User: The target is a putative transcriptional regulator from the Terrabacteria group.

Target sequence: MKKPDAAGGDISLGECLYRRVLELLESKWTVLVLHALDGGRQRYRQIEARIQDITQKMLTQTLRRMERDGLIRRIVHPTVPPAVEYELTDLGRSLMPHIRGFRTWAAEHFAEVVAARAEYDRKYGQRDAAE

Starting minibinder: EFKFKSEEEKEKVKELIFLLMKIVKLKIKFIEESKEDKKKKEELIEILSSIEDYLAMLYEYVEDQ

Predicted complex (target, then binder):
């Protein structure tokens, strides 16, 4: 179901900004990389090891997008051979309280979502989107 | 100033980079599970980790071309 355009400002401003933020975080890989870097600088291999099931392709592409969006930065150490680390920028760090807030909500309340879902399915049968 | 002849060539180079990154990851795992001296393992893994770092950076460079 498509929301109608509200006349003027609240859809053009609020919805666009809200949707832009949600699109920034739409990939679960983005959220997981933010969490992996929340504790400090990490090497590529350390980030990969912390994120179950991420492929090198997905991680590399995710890091590129996050760097482009200004959420992380790359730190090149002048060793031989060079070592590279990633860390949250101030912008990236500013998202973390909000992301942790969602995690806290989920930890406290997701069982209620599951229960509500089960009650709905019991009452109306399995009206799954699979068909 | 480097430029790819086609998008197809560019995509093949990107695929090669990921193949190399996979090989590096497998070699690190092999070394971690080996019976080598701990200090030697750490030295080899650091070299391979830096190669993986470089390959990820090379992907970004290639993508920008």

Expert: All structures and binding effects discussed here are computed predictions, not measurements.

User: The binder's Phe18 rests against target Gln56, Lys57 and Thr60. Does Phe18→Tyr cost any predicted binding?

Expert: Yes, a great deal, and the binder can no longer be placed with confidence. The added hydroxyl may be hard to accommodate, but there are no reliable contacts to confirm that. The starting design remains the incumbent.

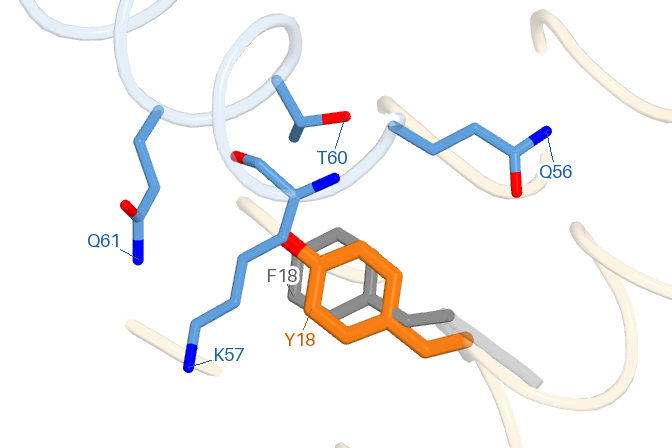
Phe18→Tyr near target Gln56, Lys57 and Thr60, with the old side chain gray, the new one orange and target residues blue. Throughout, dashed lines are the polar contacts of just the one model drawn; the text counts only contacts that most of the models share.

User: Ala56, in the binder's second helix, touches target Tyr44. True or false: Ala56→Val would outperform the incumbent.

Expert: True, it is predicted to bind better. Valine meets the same tyrosine, and its larger nonpolar surface probably fits the ring more snugly. Val56 is carried forward.

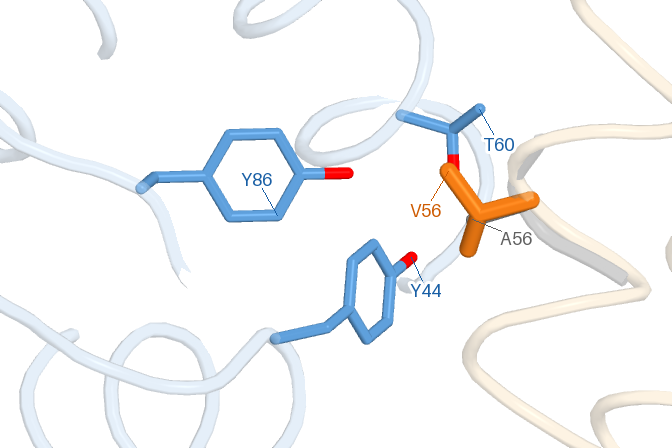
Ala56→Val beside target Tyr44, Thr60 and Tyr86.

User: Lys22 has a backbone hydrogen bond to target Gln56, while Ser49 only grazes target Arg43 and Arg45. Is Lys22→Asn + Ser49→Asp expected to enhance or reduce affinity?

Expert: It is expected to do neither, so the incumbent stays. Asn22 keeps the backbone bond, and Asp49 forms a salt bridge with target Arg45. That pairing may only just repay the cost of shedding water.

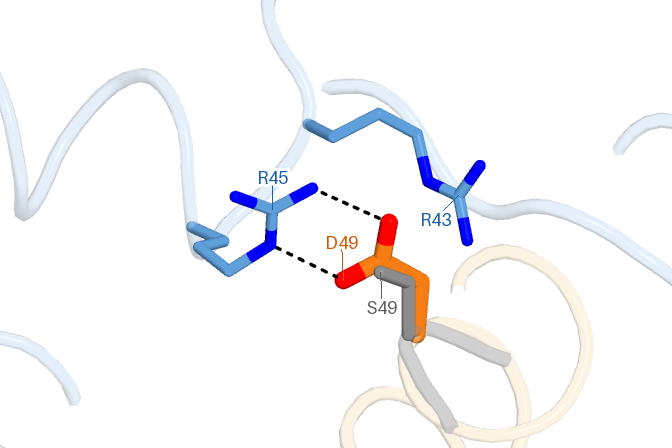
Ser49→Asp with target Arg43 and Arg45.

User: The binder's Glu60 pairs with target Arg74 but lies near the like charge of target Glu67. Does Glu60→Trp cost us anything?

Expert: No, it gains predicted binding and is kept. Tryptophan lies against target Thr60, Leu63, Arg64, Arg74 and Tyr86, and hydrogen-bonds to the Thr60 backbone. Nonpolar contact and relief of repulsion plausibly outweigh the lost salt bridge.

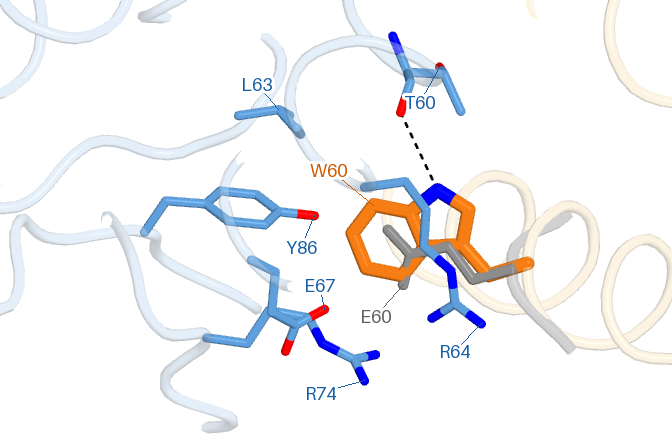
Glu60→Trp among target Thr60, Leu63, Arg64, Glu67, Arg74 and Tyr86.

User: Ser50 meets a target loop, touching Pro81 and hydrogen-bonding to the Pro82 backbone. True or false: Ser50→Asn would beat the incumbent.

Expert: False, a tie is predicted, and serine stays. Asparagine hydrogen-bonds to target Arg43 and the Pro81 backbone and touches Pro81 through Ala83, but the broader contact brings no evident benefit.

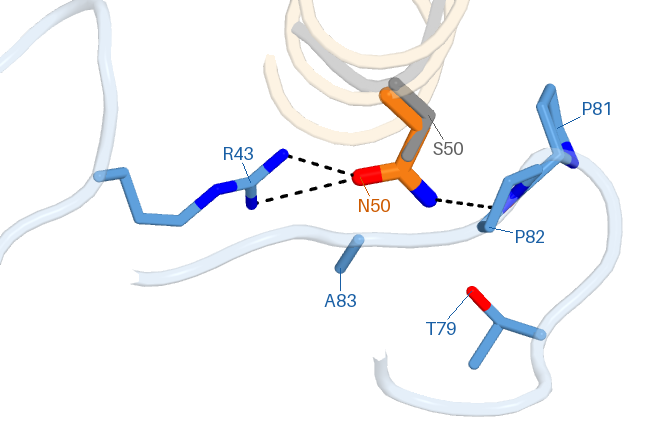
Ser50→Asn by target Arg43, Pro81, Pro82 and Ala83.

User: Back in the first helix, Phe18 touches target Gln56, Lys57 and Thr60. Should we expect Phe18→Gln to raise or lower affinity?

Expert: It is expected to lower it, so the change is dropped. Glutamine retains only the contact with target Lys57. Together with the tyrosine result, this suggests that polar groups suit the position poorly.

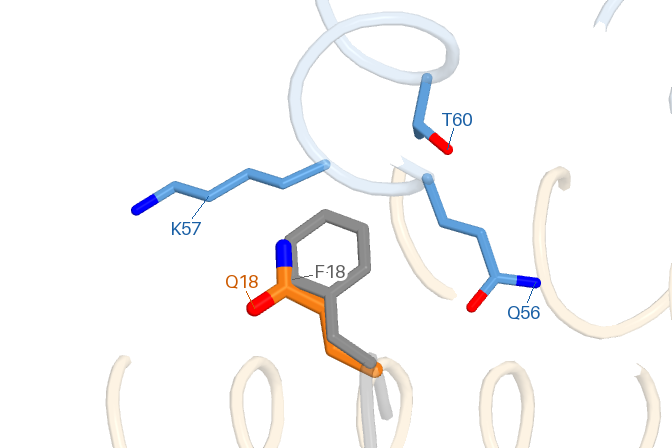
Phe18→Gln facing target Gln56, Lys57 and Thr60.

User: Glu46, in the second helix, forms a salt bridge with target Arg43. Is there a price for Glu46→Leu?

Expert: Yes, predicted binding falls, and Glu46 stays. Leucine reaches target Pro81, but that nonpolar contact apparently cannot replace the charge pair.

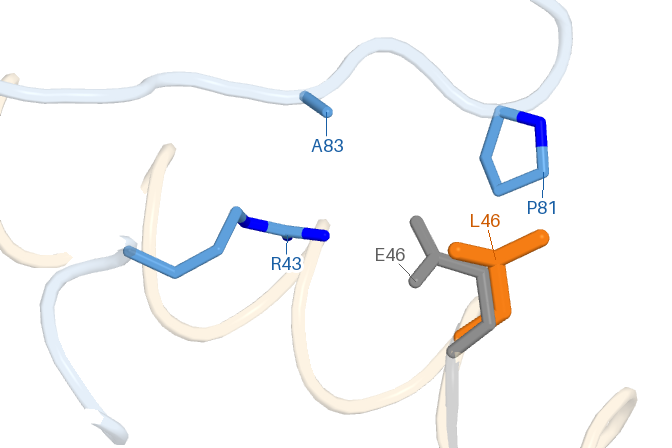
Glu46→Leu near target Arg43, Pro81 and Ala83.

User: Ile47 just brushes target Pro81, and Ser50 contacts target Pro81 and Pro82. True or false: Ile47→Tyr + Ser50→Asn would outperform the incumbent.

Expert: False, the two are predicted to be about level, so neither change is kept. Tyr47 settles against target Pro81, and Asn50 again engages target Arg43 and the loop. These added contacts leave the tie unexplained.

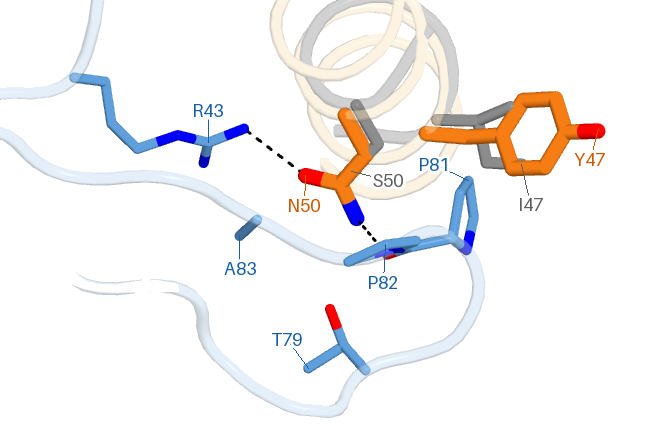
Ile47→Tyr + Ser50→Asn beside target Arg43, Pro81, Pro82 and Ala83.

User: The binder's Met57 leans on target Val84. Is Met57→Glu expected to be affinity-enhancing or affinity-reducing?

Expert: Neither is expected, and methionine remains. Glutamate instead lies against target Arg74 and forms a salt bridge with it, probably an even trade for the nonpolar contact.

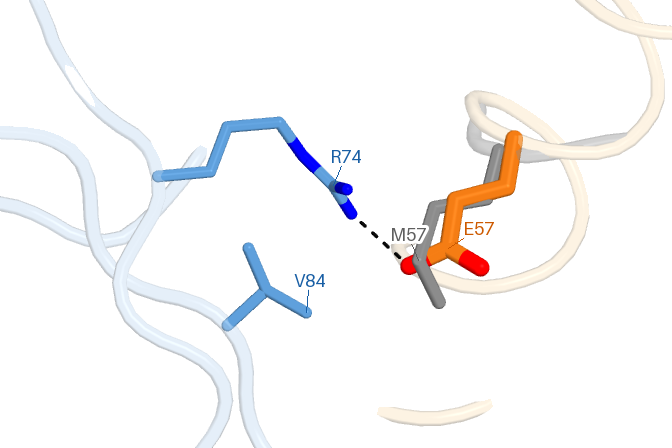
Met57→Glu with target Arg74 and Val84.

User: Trp60 spans target Thr60, Leu63, Arg64, Arg74 and Tyr86. Does Trp60→Ile give anything up?

Expert: Predicted binding holds, though without a gain Trp60 stays. Isoleucine touches only target Arg64, while the binder's Met57 picks up target Arg74. The earlier benefit may therefore owe more to replacing glutamate with something nonpolar than to the large ring itself.

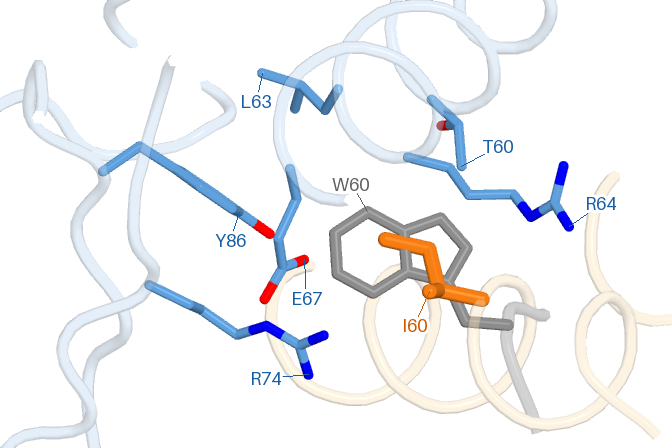
Trp60→Ile among target Thr60, Leu63, Arg64, Arg74 and Tyr86.

User: Glu46 pairs with target Arg43, and Trp60 covers the patch around target Leu63. True or false: Glu46→Phe + Trp60→Lys would come out ahead.

Expert: False, it is predicted to bind far worse and is discarded. Phe46 hardly reaches the target. Lys60 touches target Leu63 and Arg64, pairs with Glu67 and hydrogen-bonds to Tyr86, but sits near positive Arg74. That repulsion and the lost Arg43 bridge may both contribute; this round cannot separate them.

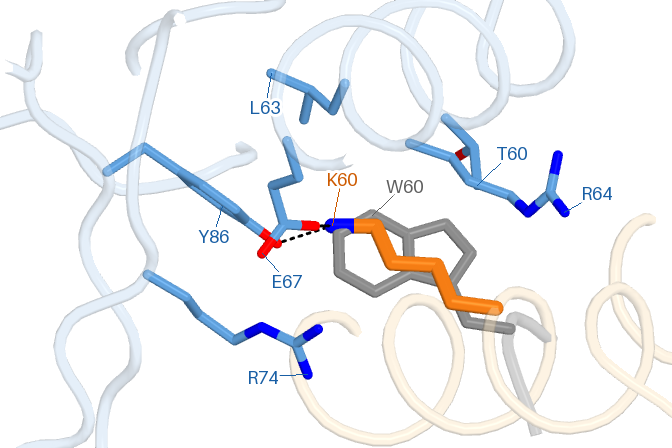
Trp60→Lys near target Leu63, Arg64, Glu67, Arg74 and Tyr86.

User: Phe18 contacts target Gln56, Lys57 and Thr60, while Ile47 skims target Pro81. Is Phe18→Leu + Ile47→Tyr expected to enhance or reduce affinity?

Expert: It is expected to enhance it, and this design becomes the incumbent. Leu18 touches target Lys57, and Tyr47 rests on target Pro81. Leucine may suit its site by being compact and nonpolar. The earlier tie involving Tyr47 points toward Leu18, but neither change appears alone, so the credit belongs to the pair.

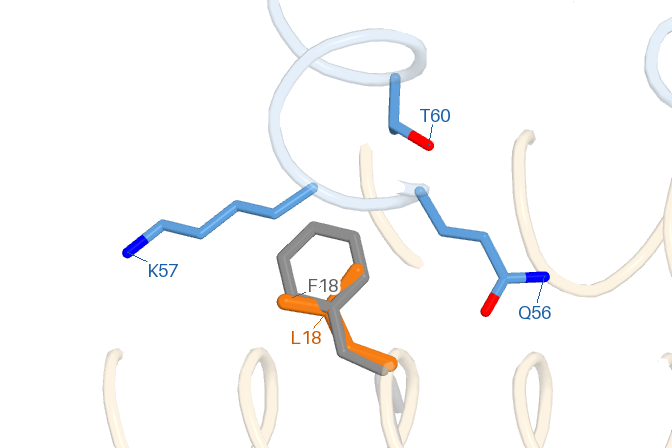
Phe18→Leu beside target Gln56, Lys57 and Thr60.

User: Glu33 has no lasting target contact. Glu52 touches target Tyr44, hydrogen-bonds to Gln56 and sits near negative Glu48. Does Glu33→Lys + Glu52→Gln cost us anything?

Expert: No, modelled binding holds, and the incumbent stands. Lys33 also lacks a steady partner, while Gln52 keeps target Tyr44. Losing the hydrogen bond may cancel the benefit of removing the repulsion.

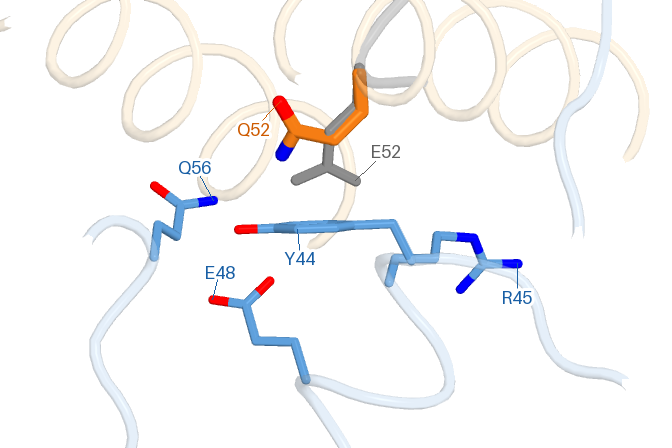
Glu52→Gln with target Tyr44, Glu48 and Gln56.

User: Ser50 now hydrogen-bonds to target Arg43 and touches Pro81. True or false: Ser50→Asn would improve on this incumbent.

Expert: False, the prediction is another tie, and Ser50 stays. Asparagine makes the same contacts with target Arg43 and the loop as before. Either small polar side chain seems adequate here.

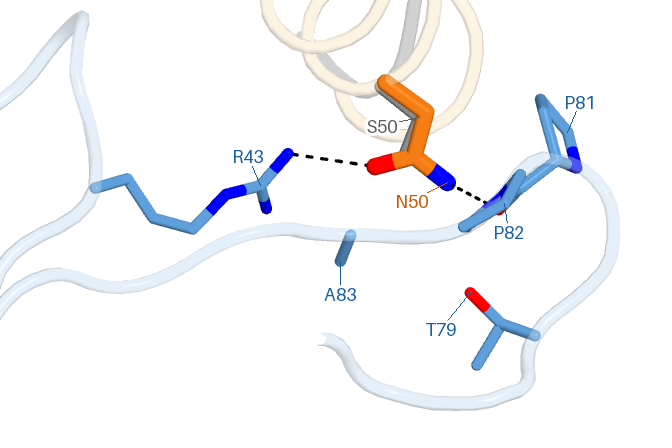
Ser50→Asn alongside target Arg43, Pro81, Pro82 and Ala83.

User: Met21, in the first helix, nestles against target Tyr44 and Gln56, with a backbone hydrogen bond to the latter. Should Met21→His strengthen or weaken predicted binding?

Expert: It is expected to weaken it greatly, so Met21 stays. Histidine touches both residues but loses the hydrogen bond. The binder's Lys22 and Glu52 also lose their bonds to target Gln56, although Leu18 gains one, and Glu52 leaves target Tyr44. A rigid, polar ring probably disturbs a cluster that flexible methionine fits.

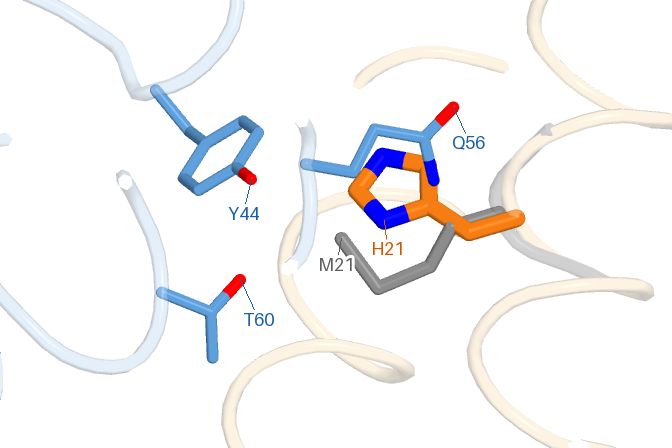
Met21→His by target Tyr44, Gln56 and Thr60.

User: Further along that helix, Glu32 forms a salt bridge with target Arg45. Does Glu32→Tyr carry a cost?

Expert: No, predicted binding is about the same, and the incumbent stays. Tyrosine finds no stable contact, suggesting that this bridge contributes little.

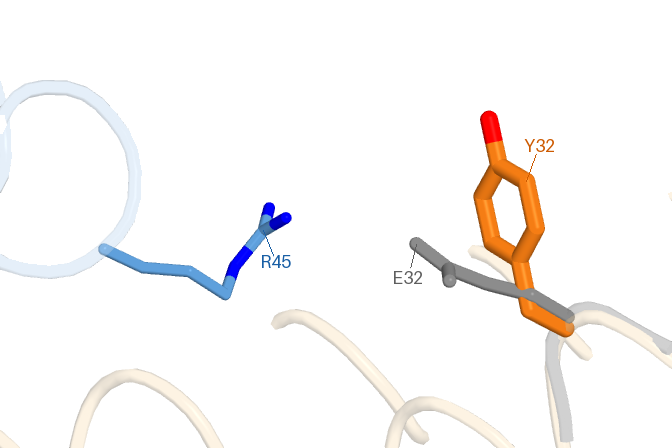
Glu32→Tyr near target Arg45.

User: Near the binder's C-terminus, Asp64 pairs with target Arg64. True or false: Asp64→Tyr would outperform the incumbent.

Expert: False, it is predicted to underperform and is dropped. Tyrosine lies against the arginine, and the binder's Glu63 takes over the salt bridge, apparently without making up for the original pairing.

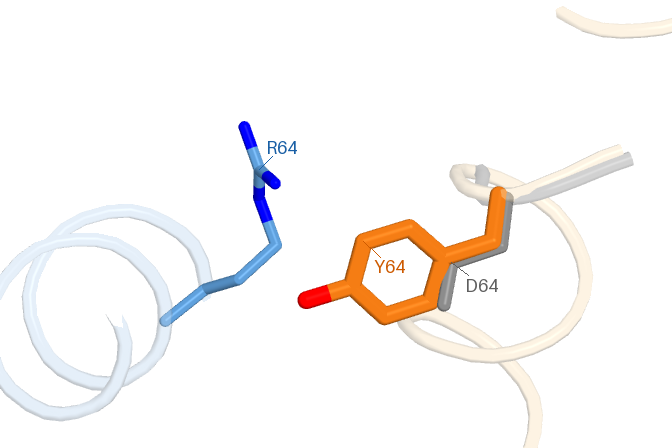
Asp64→Tyr beside target Arg64.

User: Which design is best overall, and what does this target want?

Expert: The best carries Phe18→Leu + Ile47→Tyr + Ala56→Val + Glu60→Trp. It is predicted to bind far better than the starting design, with a confidently modelled interface.

Final sequence: EFKFKSEEEKEKVKELILLLMKIVKLKIKFIEESKEDKKKKEELIEYLSSIEDYLVMLYWYVEDQ

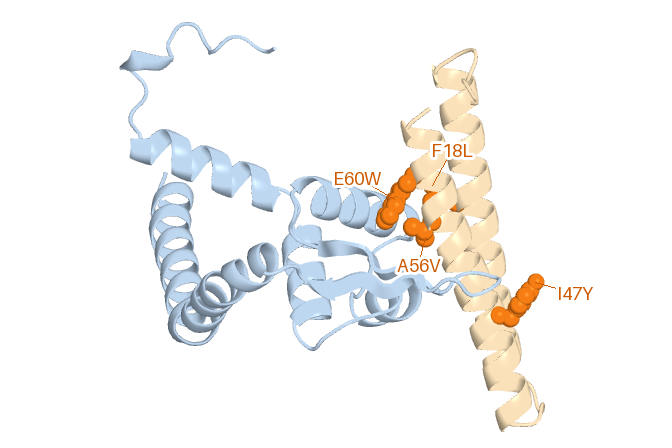
The final complex, with the target pale blue, the binder pale orange and side chains that differ from the start as orange spheres.

The predictions favor nonpolar binder side chains against the target's helices: methionine at 21 and valine at 56 beside target Tyr44, and tryptophan or isoleucine at 60. They also favor Leu18 combined with Tyr47, which reaches target Pro81.

They favor keeping the binder's acidic Glu46 and Asp64 opposite target Arg43 and Arg64. Binder Lys25 and Asp53 also form salt bridges, with target Glu48 and Arg43, though no round tests them. Binder positions 32, 50 and 57 tolerate the alternatives tried, and extra polar contacts alone bring no predicted gain.

The changes to avoid, on these predictions, are tyrosine or glutamine at binder position 18, histidine at 21, and trading the acids at 46 or 64 for bulky uncharged side chains.